# Side-chain swaps in a nanobody against a bacterial HipA N-terminal subdomain 1 domain-containing protein

Target sequence, possibly one domain of the protein: MTDDSFTPRSAHVCVNHQKAGILTELKRGYHYQFLYLPDYEGSSISLTMPVRSEPYIYDRFPPFFDGLLPEGNHLEALLRQAKLDRDDYFGQLIAVGKDMVGAVSVEGISSWTDV

Starting nanobody, numbered sequentially along the chain: QVQLQESGGGLVQPGGSLRLSCAASGFSLSSFIMSWVRQAPGEGREWVSAIVWTLDRTYYADSVKGRFTIARDNVKNTLYLLMDSLKSDDTAVYYCARLLFAAADLDYVDIWGQGTQVTVSS

Folding the sequences together gives this model.
């Protein structure tokens, strides 16, 4: 399979249990988009990512979400238990997303290739 | 004011070709995932094709794969759908759409164009 066959992965990102935006991984480990939902009027996910209509675009896994991932022994346990690659940051985020401390949570959603 | 305006539709014989255009204003196509969606008479809207910003990645519904090509011109801020080997089943209103993410779920279309009619007469 070529890189063109990779299925994009997306997740709802919620603030205080309200859907705020969508994080999309366009290619495994590369090219991420975070886009607030059109009528979202709640708090931003981060002080560095204020609510706006244009997407936030990253070449690599976004720093805000990277800061939510487990580290150390918790990371090692997650990788073994969930059978995740160490460099699969999106997968790690989904695996811990609904159990995060704080206002932000993440829930995976189907991509367009799952139609 | 954010707008999408399609053009290039028309009447064509089976086996013919058309090029649809979608001019975007108020935003840059290069920053968003863009799509073509069609609606045949008496039916719901059907996703046709998508192009993902920055990566030159294109996606097609199985019904059009190999016959249709999605493309964009970032200088003209215009999205295209090149349609070859047209069939009567391709008769529909074709819409340009801006997506929140790469999904065929049309609940996640952010902005719709007005549509352009394509009619393939048998």
């Amino acid at each position: 399979m070529t890189d063109d066959s990779f299925t994009p992965r997306s997740a709802h990102v919620c603030v205080n249990h309200q859907k705020a935006g969508i994080l999309t991984e366009l290619k495994r480990g590369y090219h991420y988009q975070f886009l607030y939902l059109p009528d979202y009027e709640g708090s931003s996910i981060s002080l560095t990512m204020p609510v706006r209509s244009e997407p936030y675009i990253y070449d690599r896994f976004p720093p805000f979400f990277d800061g939510l991932l487990p580290e150390g022994n918790h990371l090692e346990a997650l990788l073994r238990q969930a059978k995740l690659d160490r460099d699969d940051y999106f997968g790690q985020l989904i695996a811990v997303g609904k159990d995060m401390v704080g206002a932000v949570s993440v829930e995976g959603i189907s991509s367009w290739t799952d139609v | 004011q954010v707008q999408l305006q399609e053009s290039g539709g028309g009447l064509v014989q089976p086996g013919g070709s058309l090029r649809l255009s979608c001019a975007a204003s108020g935003f840059s196509l290069s920053s968003f995932i863009m799509s073509w969606v069609r609606q045949a008479p008496g039916e719901g809207r059907e996703w046709v094709s998508a192009i993902v910003w920055t990566l030159d990645r294109t996606y097609y519904a199985d019904s059009v794969k190999g016959r249709f090509t999605i493309a964009r011109d970032n200088v003209k801020n215009t999205l295209y759908l090149l349609m070859d080997s047209l069939k009567s089943d391709d008769t529909a209103v074709y819409y340009c759409a801006r997506l929140l993410f790469a999904a065929a779920d049309l609940d996640y279309v952010d902005i719709w164009g007005q549509g352009t009619q394509v009619t393939v007469s048998s």

All structures and binding outcomes here are computed predictions, and experiments might show something different.

## CDR3 and the edge of CDR2

The variant F101->L gives a predicted gain in affinity over the starting design. In CDR3, F101 lies against target S10, I22 and I109, whereas leucine keeps only S10 and I22. Binder Y108 takes up the contact with I109, and the backbone of binder L100 loses its hydrogen bond to target Q33. The smaller hydrophobic side chain may let the loop settle differently on this surface. This variant becomes the incumbent, the design on which further swaps are made.

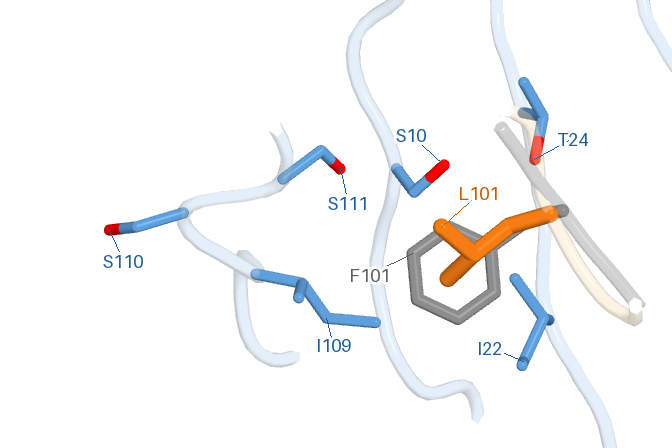
F101->L near target S10, I22 and I109, with the old side chain gray, the new one orange and target residues blue. Each close-up shows one of several predicted models, with close polar atoms joined by dashes; the text follows the consensus of the predictions, so the two can differ.

The CDR2 swap R57->Q has essentially no predicted effect on binding. In the incumbent, R57 sits close to the like-charged target K27, while neutral glutamine only grazes target L26. Removing the charge brings no evident benefit, which suggests that any repulsion is mild. R57 stays.

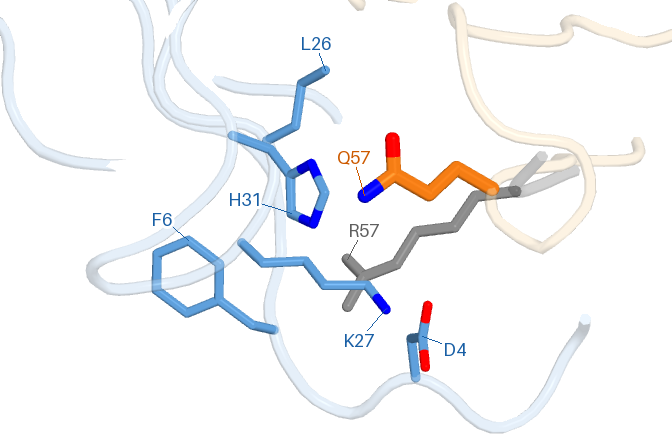
R57->Q beside target F6, L26 and K27.

As a result of R57->K and L100->F, much of the predicted affinity is lost. Lysine preserves the positive charge that lay near target K27. Phenylalanine puts a rigid ring in CDR3 where L100 nestled against target I22, L35 and P38. The variant cannot be placed reliably on the target, so its contacts are unknown. Crowding at position 100 is plausible, but neither swap is isolated, and both are dropped.

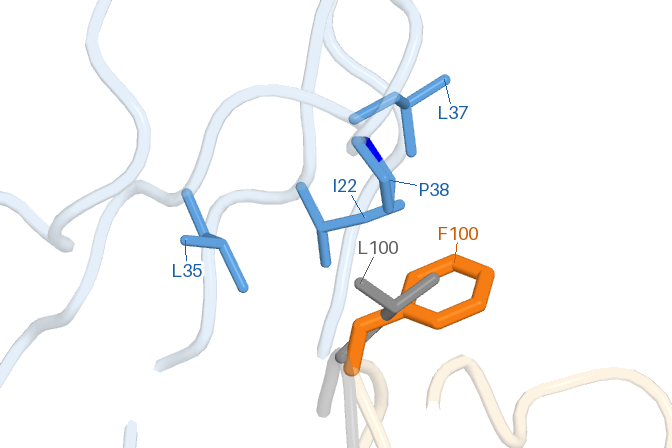
L100->F among target I22, L35, L37 and P38.

Against the target, A102->L with Y108->E makes for a far worse predicted binder. In the incumbent's CDR3, A102 touches target P8, while Y108 hydrogen-bonds to target H12 and rests against H12, I22 and I109. No dependable binding arrangement emerges for the variant. A charged glutamate would be a poor substitute for an aromatic ring beside isoleucines, although this pair alone cannot assign the loss. The incumbent stands.

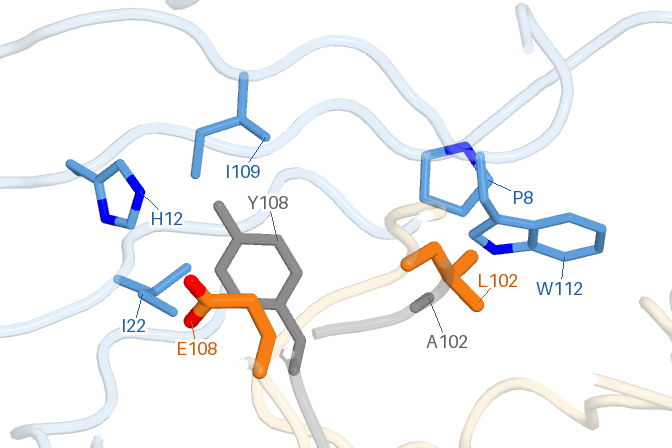
A102->L and Y108->E with target P8, H12, I22 and I109.

Carrying L101->P, the nanobody is expected to bind far more weakly than the incumbent. Leucine contacts target S10 and I22, whereas the proline variant has no well-defined position on the target. Proline restricts the backbone and removes its amide hydrogen, so it may distort CDR3 at this point. L101 is retained.

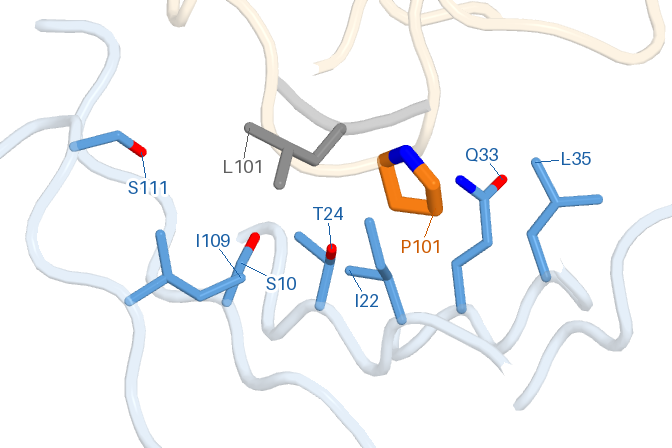
L101->P near target S10, I22, T24 and I109.

The model says that A102->S with D110->M greatly weakens the interface. Of these CDR3 residues, A102 meets target P8 and D110 only brushes target P38. The new complex is too uncertain to read contacts from. A hydroxyl may suit the nonpolar proline ring poorly, or the aspartate may help shape the binder's loop, and the pair cannot distinguish these possibilities. Neither swap is kept.

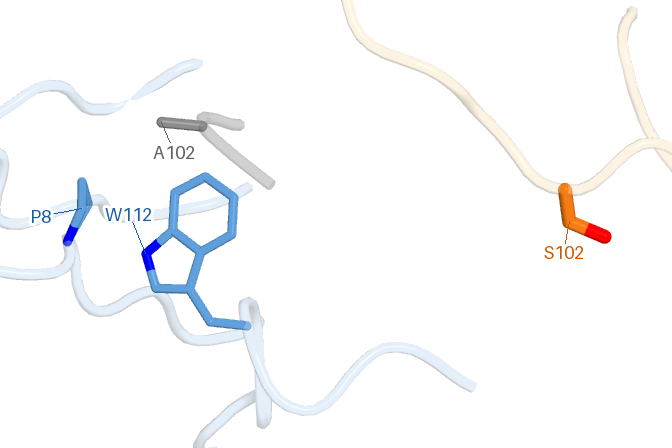
A102->S, laid onto the earlier design's pose, beside target P8 and W112.

The variant Y108->T gives a large predicted loss of affinity. Tyrosine supplies a hydrogen bond to target H12 and a broad surface against H12, I22 and I109, and with threonine no credible docked structure remains. Threonine also has a hydroxyl, but probably lacks the reach to span this patch. The single swap shows that replacing Y108 can be enough for a large loss, so A102->L need not have caused the earlier one. Y108 stays.

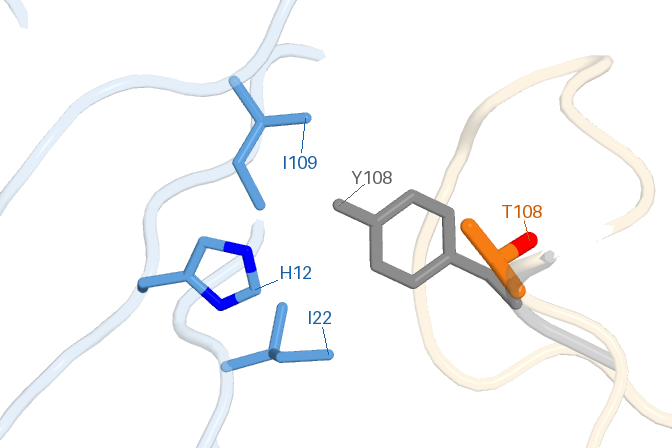
Y108->T facing target H12, I22 and I109.

The CDR3 swap L99->W is predicted to be unfavorable for binding. Leucine makes only glancing contact with target L35, and tryptophan does little more with target W112. Elsewhere, binder I33 gains contact with target W112 and binder A104 with target V115, but Y108 loses target I22 and I109. The bulky ring appears to shift the interface, trading useful tyrosine contacts for less valuable ones. The swap is discarded.

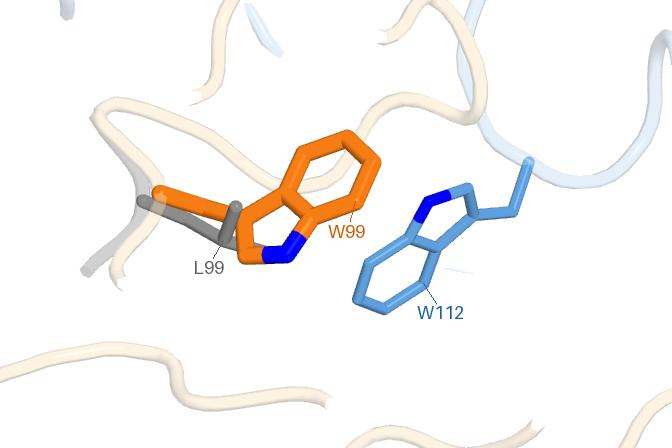
L99->W beside target W112.

## CDR1, CDR2 and the contact with target P8

As a result of S31->R and T54->V, predicted affinity is gained. In CDR1, S31 skims target Q33 and P55, while arginine comes near target R52, a like-charge pairing that does not explain a gain. In CDR2, T54 lies at the fringe of target L26, H31 and I57, and valine makes firmer contact with L26 and H31. Binder Y59 also gains a hydrogen bond to the backbone of target F6. Exchanging threonine's hydroxyl for a methyl plausibly suits this patch, but the credit belongs to the pair. Both swaps enter the incumbent.

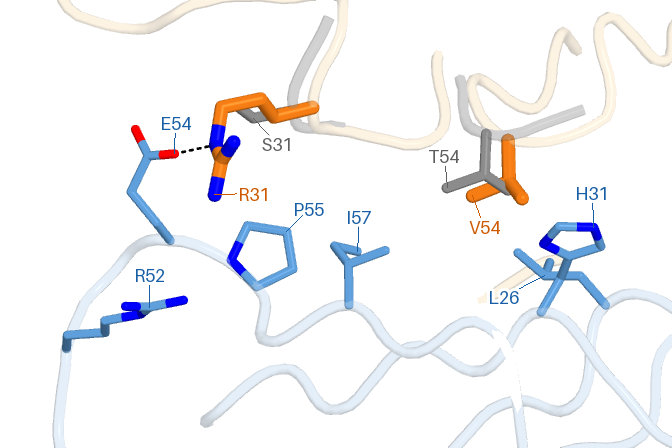
S31->R and T54->V with target L26, H31, R52, E54 and P55.

Against the target, W53->P with A102->L makes for a better predicted binder. In CDR2, W53 leans on target I57, whereas proline only lightly meets target L26 and Q33. In CDR3, A102 touches target P8 and W112, and leucine keeps P8 alone. Binder A50, V54 and R57 also lose contact with target W112, L26 and F6, respectively. These contacts do not explain the improvement. Leucine may cover P8 more fully, or proline may steady CDR2. Both swaps are carried forward.

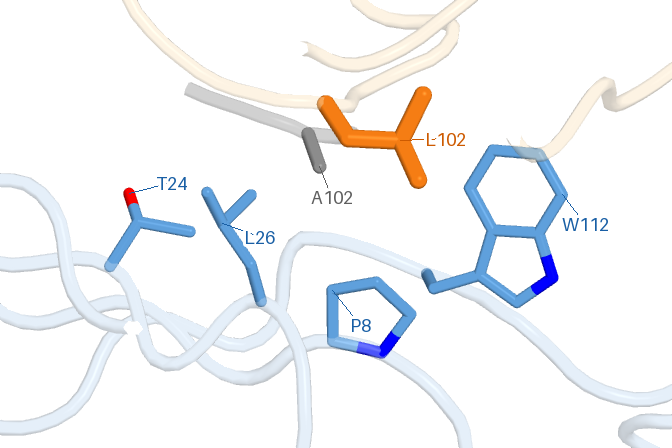
A102->L near target P8, T24, L26 and W112.

Carrying L102->N and D110->K, the nanobody is expected to be a far weaker binder than the incumbent. L102 rests on target P8 and D110 is marginally in touch with target P38, but the variant yields no trustworthy complex. As with A102->S and D110->M, a polar residue at binder position 102 accompanies removal of the aspartate, this time with a charge reversal. Either change could be responsible, and both are rejected.

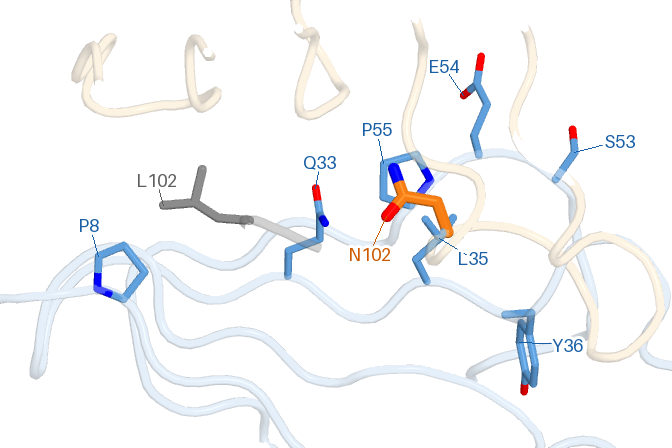
L102->N, laid onto the earlier design's pose, with target P8, Q33, L35 and P55.

The model says that the CDR2 swaps P53->I and L55->H weaken the interface. Isoleucine gives up proline's faint contacts with target L26 and Q33 and finds no lasting partner. Histidine touches target H31, as leucine did. Binder V54 moves from target H31 to I57, while binder F32 gains target E54 and binder A103 gains target W112. The contacts offer no clear cause, though an altered loop shape or a poorer fit around H31 is possible. The incumbent is unchanged.

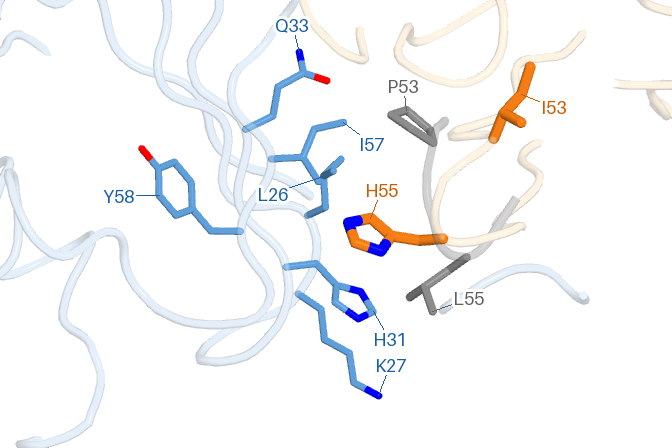
P53->I and L55->H near target L26, H31, Q33 and I57.

## CDR2 near target K27 and H31, paired with CDR3

The variant with R57->Y and A103->M gives a large predicted loss of affinity. Tyrosine keeps arginine's contact with target K27 without the like charge. In CDR3, methionine keeps alanine's contact with target S111 and adds W112. Binder P53 and V54 both reach target I57, and Y108 gains target I22. These apparently helpful changes leave the loss unexplained, and they show that added contacts need not improve a prediction. Neither swap is adopted.

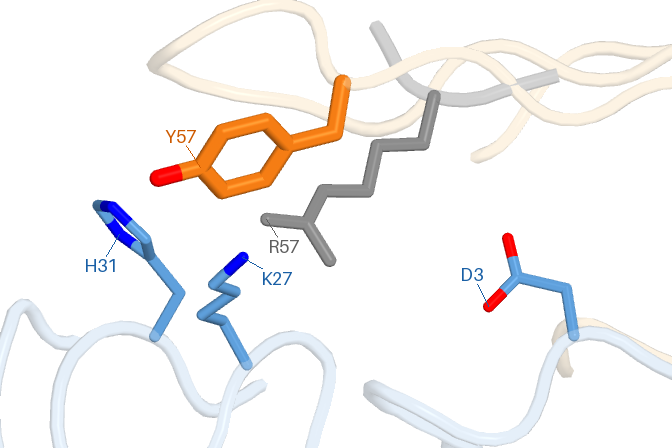
R57->Y beside target D3, K27 and H31.

Together, R57->N and L99->I have no appreciable predicted effect. Asparagine gives up the contact with target K27 along with the like charge, and isoleucine loses the slight contact with target L35. Neither engages the target consistently, although binder V54 gains target I57. Unless the swaps offset each other, the original contacts seem to contribute little, in line with R57->Q. The incumbent keeps R57 and L99.

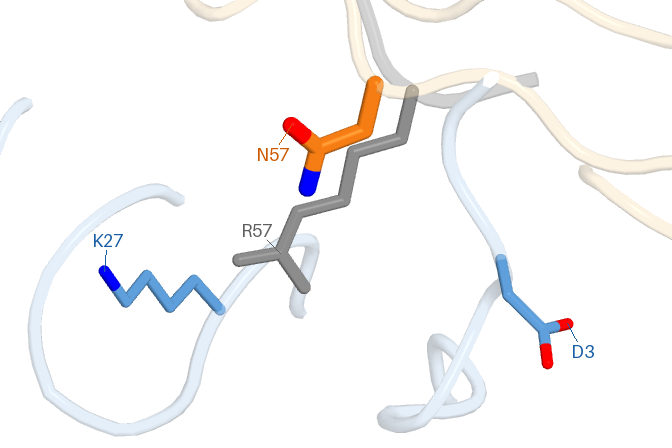
R57->N near target D3 and K27.

As a result of L55->G and L101->G, predicted affinity is neither clearly gained nor lost. Binder position 55 loses its contact with target H31. Position 101 goes from resting on target S10 and I22 to merely skirting S10, I22 and T24. Meanwhile, binder F32, I33 and P53 pick up target L35, Q33 and I57, respectively, which may compensate. Tolerance of glycine here suggests that the loss with L101->P arose from backbone restriction more than from the missing leucine. Both leucines stay in the incumbent.

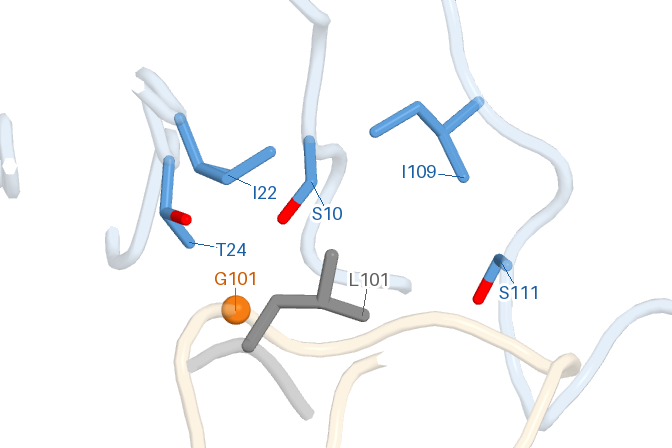
L101->G facing target S10, I22 and T24.

Against the target, the CDR3 swaps L101->M and A103->S make for a better predicted binder. Methionine keeps leucine's contacts with target S10 and I22 and extends to I109. Serine loses alanine's contact with target S111 and forms no stable replacement. Binder Y108 regains its hydrogen bond to target H12 and its contact with I22. A flexible, unbranched side chain may fill this patch while leaving room for the tyrosine, although serine's share cannot be separated. Both swaps join the incumbent.

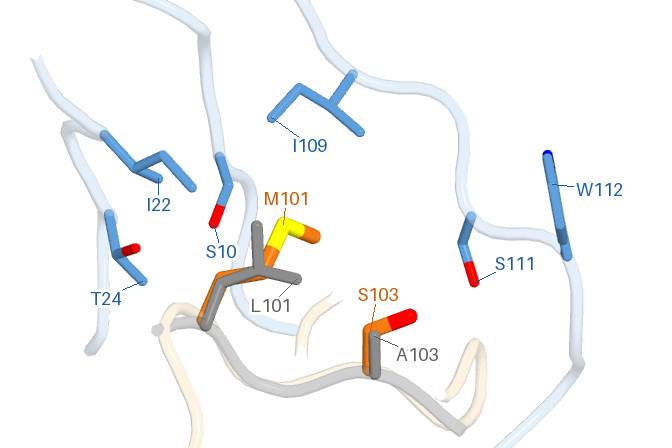
L101->M and A103->S with target S10, I22, I109 and S111.

## The whole interface

The best design overall carries S31->R, W53->P, T54->V, F101->M (by way of leucine), A102->L and A103->S. It is predicted to bind far better than the starting nanobody, and its interface is modelled with confidence.

Final sequence: QVQLQESGGGLVQPGGSLRLSCAASGFSLSRFIMSWVRQAPGEGREWVSAIVPVLDRTYYADSVKGRFTIARDNVKNTLYLLMDSLKSDDTAVYYCARLLMLSADLDYVDIWGQGTQVTVSS

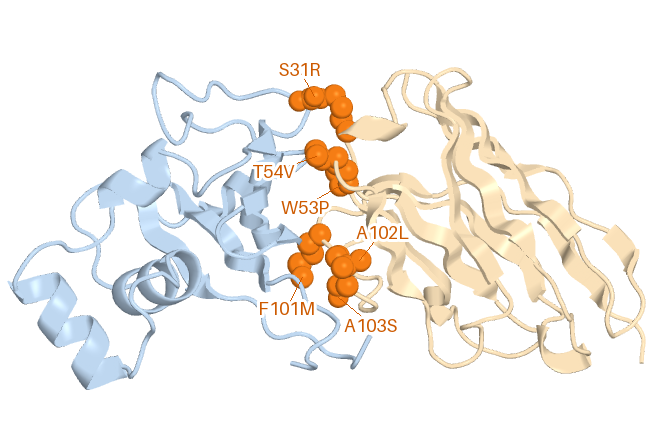
The final complex, with the target pale blue, the binder pale orange and side chains that differ from the start as orange spheres.

The predictions favor a largely hydrophobic CDR3 laid across the target's strands and neighboring loops. The clearest preference is for tyrosine at binder position 108, hydrogen-bonded to target H12 and touching I22. Position 101 does best with leucine or methionine against target S10 and I22, although glycine is tolerated in one pairing. On either side, binder L100 meets target P38 and binder L102 meets target P8.

In CDR2, the favored design sets V52, V54, L55 and Y59 against target L26, H31, K27 and P8, respectively, with proline at position 53. Framework W47 meets target V115. In CDR1, F32 covers target L35 and P55, while R31 forms a salt bridge with target E54 and a hydrogen bond to the backbone of P55, despite the nearby target R52. The final swaps all arrive in pairs, so their individual contributions remain uncertain.

The predictions disfavor a short or acidic replacement for binder Y108, proline at 101 and tryptophan at 99. Paired swaps also argue, less decisively, against phenylalanine at 100, a polar residue at 102 combined with loss of D110, isoleucine at 53 with histidine at 55, and tyrosine at 57 with methionine at 103. A neutral amide at binder position 57 is tolerated but brings no predicted gain.